Q: The target is an N-acetyltransferase domain-containing protein from Xanthomonadaceae, and the binder is a nanobody, numbered sequentially along its chain.

Target: MSPLIETDRLHLRLLRDDDVDAAGMLALLNEPGFHEFIADRGVRTLEQARDYIHKGPFVSYAANGFGMYVIERREDGAWMGNAGLVRRNGLVHVDIGYALLGDFVGQGYALEAARGVVKHAREVLGIATLCAIVSKGNARSVCLLEKLGFVADGVTRLPGEEEDVLLFLLEKA

Starting nanobody: QVQLVESGGGLVQAGGSLRLSCAASGFTLSVGIVYWYRQAPGKEREWVAAIILKTNITEYADSVKGRFTISRDNAKNTVYLQMNSLKPEDTAVYYCYVYRSHRYWGQGTQVTVSA

Co-folded model of the target and the binder:
Amino acid sequence: MSPLIETDRLHLRLLRDDDVDAAGMLALLNEPGFHEFIADRGVRTLEQARDYIHKGPFVSYAANGFGMYVIERREDGAWMGNAGLVRRNGLVHVDIGYALLGDFVGQGYALEAARGVVKHAREVLGIATLCAIVSKGNARSVCLLEKLGFVADGVTRLPGEEEDVLLFLLEKA
Amino acid sequence: QVQLVESGGGLVQAGGSLRLSCAASGFTLSVGIVYWYRQAPGKEREWVAAIILKTNITEYADSVKGRFTISRDNAKNTVYLQMNSLKPEDTAVYYCYVYRSHRYWGQGTQVTVSA
């Protein structure tokens, strides 16, 4: 038995089928930064947020044994956002993802969560290579990936998408 | 058709142990997520424990950490909740919940812990 992921300030955990996580997810999916750099998923109600949790993270947990996790601050239990691992059509490697509620941006939390995710992927899941995709113009995310040791690997375009994204790789150290 | 049947509940004195079972029929518990929830009289249903079946990664609520253990037996298509060092506040109906494309709940099994 082990906790999923713990860091100095953070605990990362599975999403649950309850109102707390539905409310957190609803808020996260409607952050202006989420819409700008990721997507507008069209989720506007608690019921839609629960459906999103089932069809995204829960499907991934069941199929892959990993997915996006809740970031909680250990000090006060604050629901801060998501970080985790995604298997995408069109990418060879497992993709790292992270997003924070706006109140938590710019304080090193995303980097801390992402470091915990990288460690978990290697030590628990046995994943040797990770990738990341980043919207052009998302300098904050590029900086974070570089601090994690990711190396730029050109540009790619996901199936069905019209715009290129930046591709980064993290090889086994 | 997927069905979940909980069993193993009952009356036990504080400090005692029980093992709950969640037996699945209509699918194989080789992939999916299994959660244990409980609901005490007059309270909201609360999460207790989880297991990701593909990896056997487990999580526990703080109130049960170190006392409860979730496990599985693939040959019996069953997930277990071993409950040790039981306290009166553990008294509740315990439900297993499985997610596989849809959500499935068992009917629940009563656990009563007397002082």

Where do they meet?

A: The site combines the target's R13 to D17 stretch, a helix bearing H54, F58 and Y61, the following loop at G65, and nearby L4 and V124. All structures and binding outcomes here come from computational prediction, with nothing measured.

Q: What does Y97W+Y99V+R103L do in CDR3?

A: It makes a far poorer predicted binder, with no reliable pose. Originally, binder Y97 hydrogen-bonds to target D17, R103 forms a salt bridge with that aspartate, and Y99 lies against target H54 and F58. Losing polar partners and aromatic surface could both matter, but this step cannot separate them.

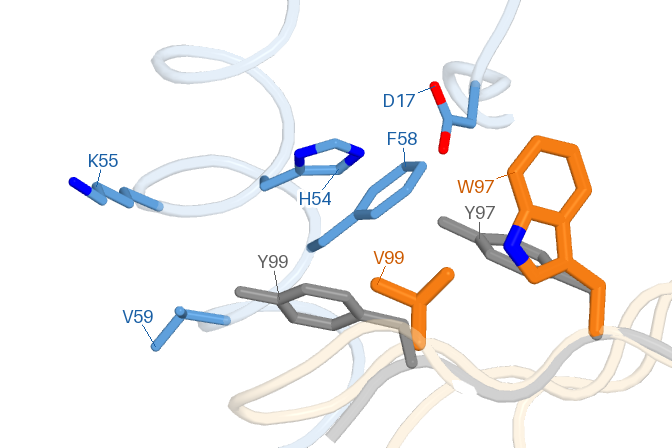
Y97W and Y99V are overlaid on the earlier pose near target D17, H54 and F58, with old side chains gray, new ones orange and target residues blue. Throughout, dashed lines are the polar contacts of just the one model drawn; a bond that most other predictions lack is treated as absent in the text.

Q: What about T55P in CDR2?

A: This is a much poorer predicted binder. Binder T55 rests against target G65, whereas the variant cannot be placed confidently. Proline restricts the backbone and removes its amide hydrogen, which may distort the loop.

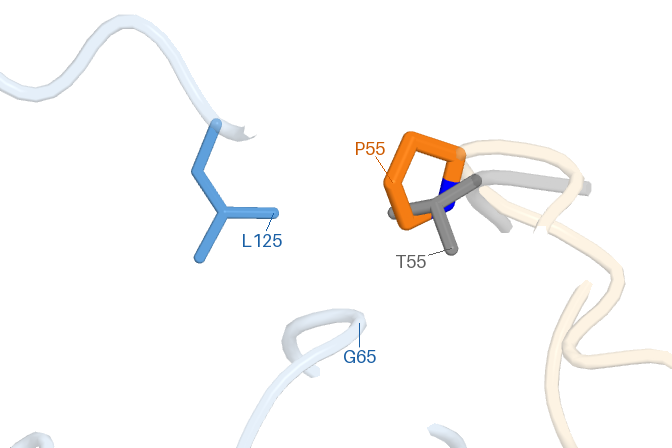
T55P is overlaid on the earlier pose near target G65 and L125.

Q: And T55I+I57V in the same loop?

A: The pair gives a poorer predicted binder. In the baseline, the best design so far, T55 touches target G65 and I57 reaches target L4 and V124. The variant's pose is uncertain, so the lost hydroxyl and shortened hydrophobic side chain are only possible causes.

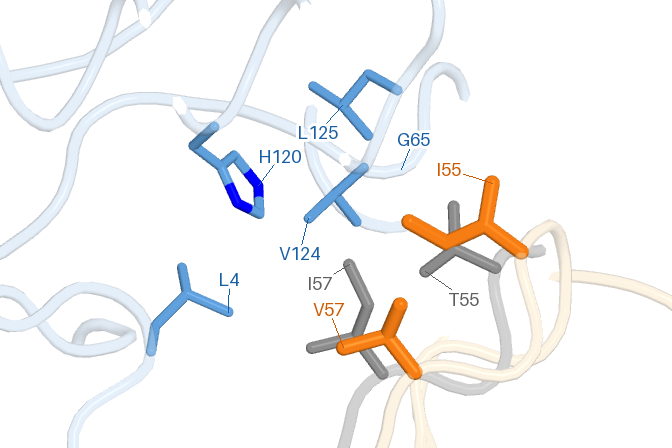
T55I and I57V appear with target L4, G65 and V124.

Q: How does E59G, at the end of CDR2, fare?

A: It is a far poorer predicted binder. Binder E59 lies along target R13 and L14 and hydrogen-bonds to the latter's backbone. Glycine has no side chain to do this, which may explain why no dependable pose emerges.

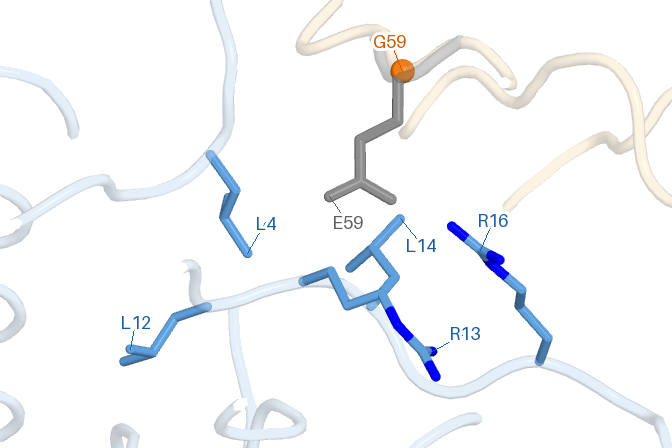
E59G is overlaid on the earlier pose beside target R13 and L14.

Q: What happens with I33L in CDR1?

A: It yields a far better predicted binder and becomes the baseline. I33 touches only target Y61, while L33 also reaches target F58. Leucine branches farther from the backbone, which seems to fit these aromatic rings better. The gain comes despite binder R103 losing its hydrogen bond to target H54.

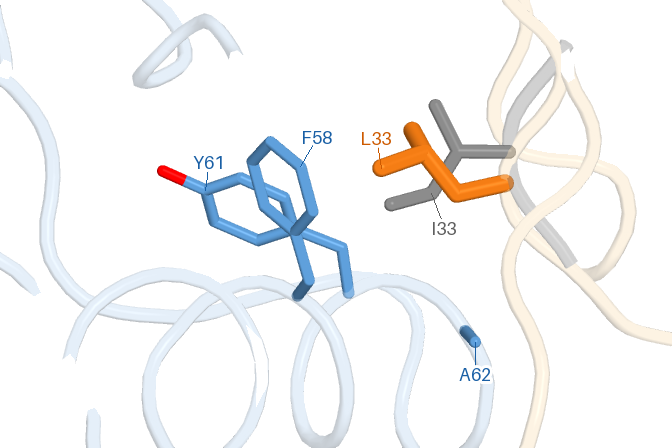
I33L is shown with target F58, Y61 and A62.

Q: What does adding T55N+R103K do?

A: The result is a better predicted binder, and both mutations are kept. Where threonine simply touched target G65, N55 hydrogen-bonds to its backbone. K103 preserves arginine's salt bridge to target D17 and contact with target H54. Meanwhile, binder K54 trades a backbone hydrogen bond to target A63 for packing. The new bond from N55 may help, but neither mutation is tested alone.

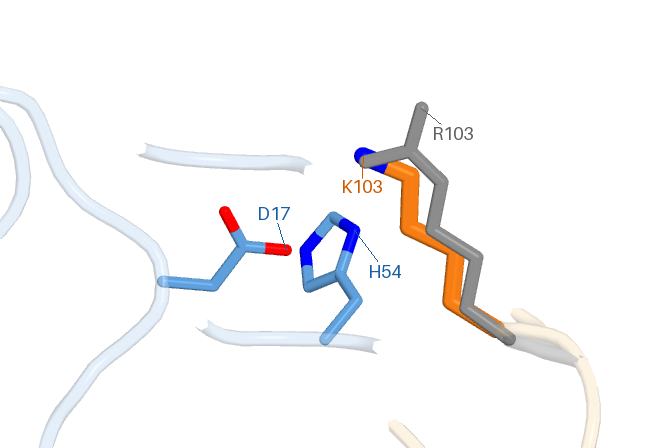
R103K is shown with target D17 and H54.

Q: And N56S in CDR2?

A: It is about as good a predicted binder as the baseline, which stays. Neither side chain has a lasting contact with the target, consistent with the lack of change.

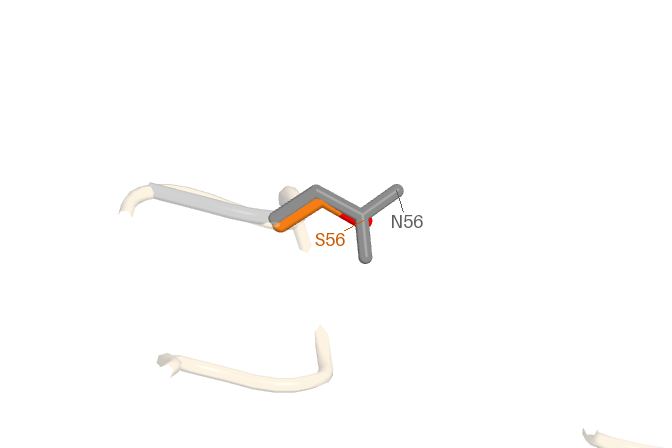
N56S is shown with no target residue near enough to draw.

Q: What about E59L?

A: That step produces a much poorer predicted binder, without a trustworthy pose. Leucine offers bulk but cannot reproduce glutamate's hydrogen bond to the target L14 backbone. Together with E59G, this suggests that the position needs polar chemistry as well as reach.

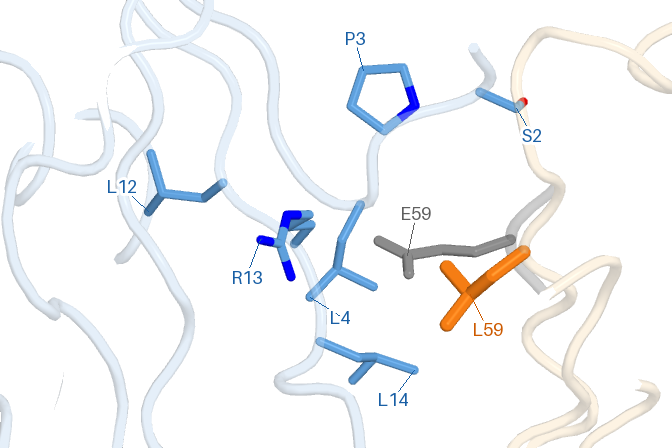
E59L is overlaid on the earlier pose near target L4, R13 and L14.

Q: How does T28S+N56S+Y99F, spanning all three CDRs, compare?

A: It is a comparable predicted binder and is not adopted. Binder positions 28 and 56 make no persistent contact before or after. F99 loses tyrosine's hydrogen bond to the target H54 backbone but still lies against target H54, F58 and V59, suggesting that the ring matters more than the hydroxyl.

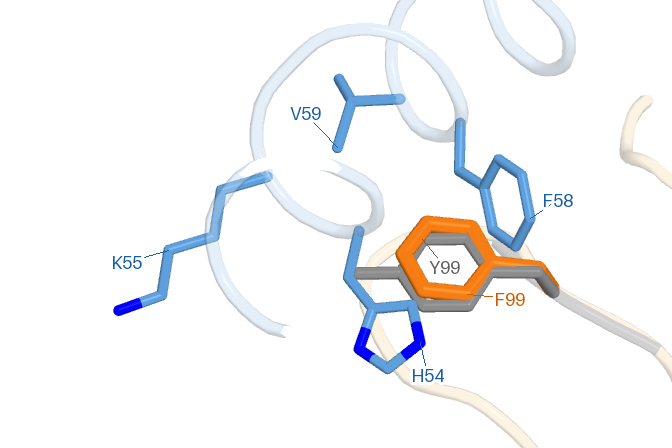
Y99F appears beside target H54, F58 and V59.

Q: What follows from L33I+Y97L?

A: A far poorer predicted binder. Back as isoleucine, binder position 33 loses target F58. L97 only grazes target D17, giving up tyrosine's hydrogen bond there and its contact with F58. Binder I57 also leaves target V124. Undoing the earlier gain probably contributes, so the cost of Y97L itself is unclear.

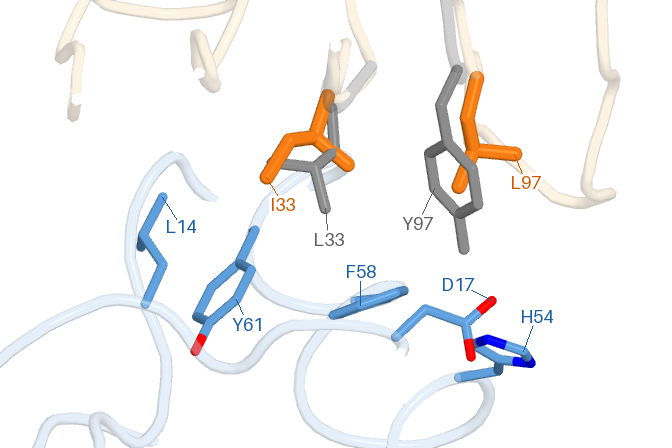
L33I and Y97L appear with target D17, F58 and Y61.

Q: And T28S+Y99F+R100K?

A: As a predicted binder it is essentially unchanged, so the baseline stands. F99 again keeps the ring's contacts, and binder position 28 remains uninvolved. In CDR3, R100 only brushes target V59 and K100 has no consistent partner, so apparently little is at stake.

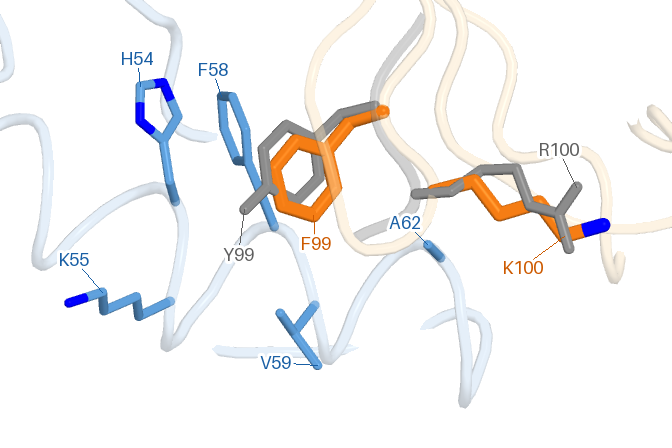
Y99F and R100K appear with target H54, F58 and V59.

Q: What does L33Y+K54N give?

A: It gives a much poorer predicted binder with no convincing placement. In the baseline, L33 fits against target F58 and Y61, and K54 in CDR2 runs along target A63, N64 and G65. Tyrosine may be too large, or asparagine too short, or both.

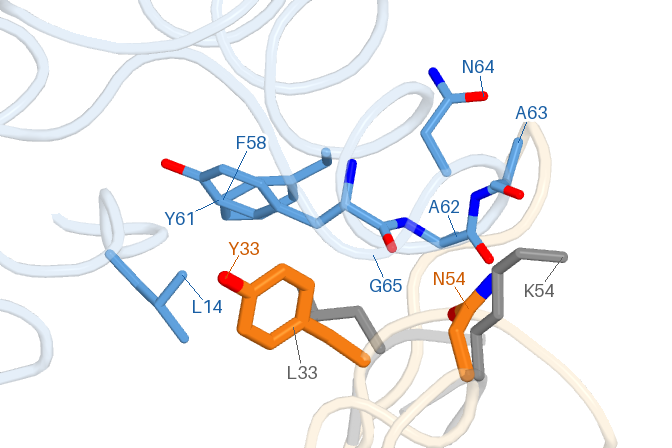
L33Y and K54N are overlaid on the earlier pose near target F58, Y61 and N64.

Q: How about Y99L alone?

A: This variant is a far poorer predicted binder. L99 retains target F58 but loses target H54 and V59. Elsewhere, binder K54 leaves target A63, binder I57 leaves target V124, and binder Y97 loses its hydrogen bond to target D17. Since phenylalanine is tolerated, the likely problem is the missing flat ring, which may help seat the whole nanobody.

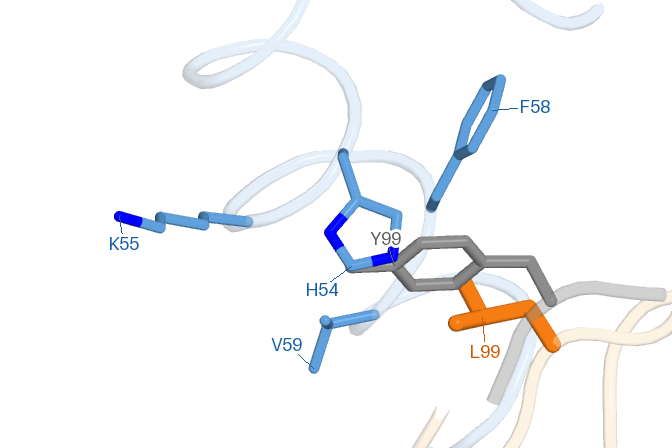
Y99L is shown with target H54, F58 and V59.

Q: And L33I+Y97R?

A: It is a much poorer predicted binder, although R97 forms a salt bridge with target D17 and I33 here touches both target F58 and Y61. Binder position 97 loses F58, and framework R45 comes near the like-charged target R50. Binder Y99 switches its hydrogen bond from target H54 to D17 and leaves target V59, while binder I57 loses target V124. The salt bridge apparently cannot offset this rearrangement, though neither mutation can be blamed alone.

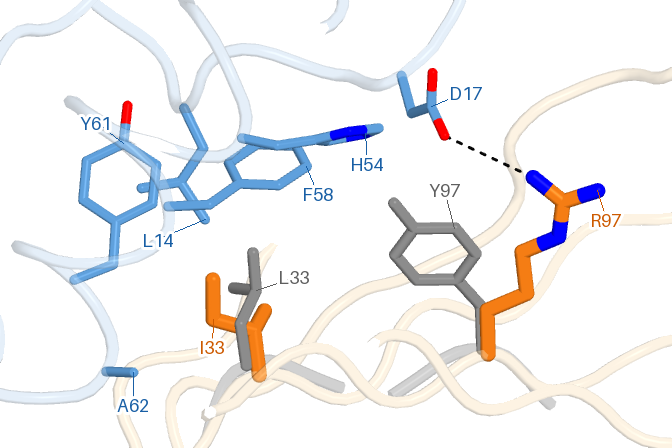
L33I and Y97R appear with target D17, F58 and Y61.

Q: What happens with S30N+Y99F+H102E?

A: It makes a better predicted binder and becomes the baseline. F99 holds target H54, F58 and V59 without tyrosine's hydrogen bond. Binder positions 30, in CDR1, and 102, in CDR3, have no stable target contact before or after. The contacts do not explain the gain, and earlier combinations containing Y99F were neutral.

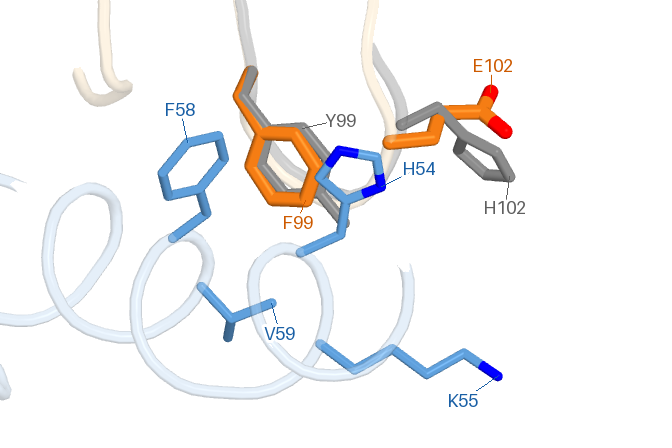
Y99F and H102E appear with target H54, F58 and V59.

Q: Which design is best overall?

A: The one carrying S30N+I33L+T55N+Y99F+H102E+R103K. It is a far better predicted binder than the start, with a confidently modelled interface.

Final nanobody: QVQLVESGGGLVQAGGSLRLSCAASGFTLNVGLVYWYRQAPGKEREWVAAIILKNNITEYADSVKGRFTISRDNAKNTVYLQMNSLKPEDTAVYYCYVFRSEKYWGQGTQVTVSA

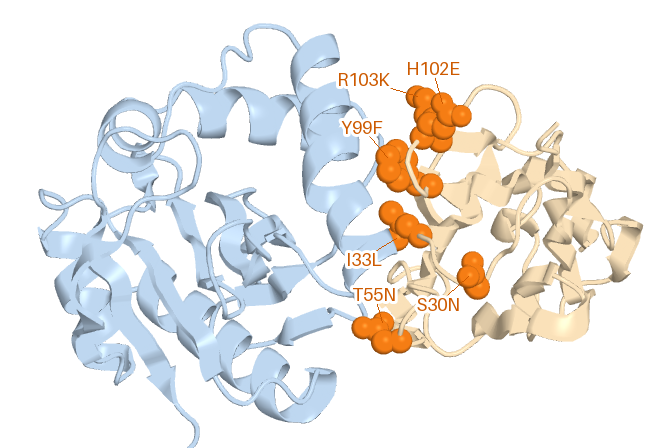
The final complex shows the target in pale blue and the binder in pale orange, with side chains changed from the start as orange spheres.

Q: So what does this target want from a binder?

A: Against the target helix, the predictions favor well-fitted hydrophobic side chains: leucine at binder position 33 for target F58 and Y61, and an aromatic ring at 99 for target H54, F58 and V59. Around target D17, they favor keeping binder Y97 as a hydrogen-bond donor, with a positive residue at 103.

The target's backbone also offers polar partners. In the best model, binder E59 bonds to target L14, binder N55 to target G65, and the unmutated binder Y35 and Y37 to target L15 and D17. Binder W47, I52, K54 and I57 add packing, though their separate contributions are untested.

The predictions argue against proline at binder position 55, glycine or leucine at 59, and leucine at 99. Tyrosine at 33 and replacements for Y97 also fare badly, but are seen only in combinations.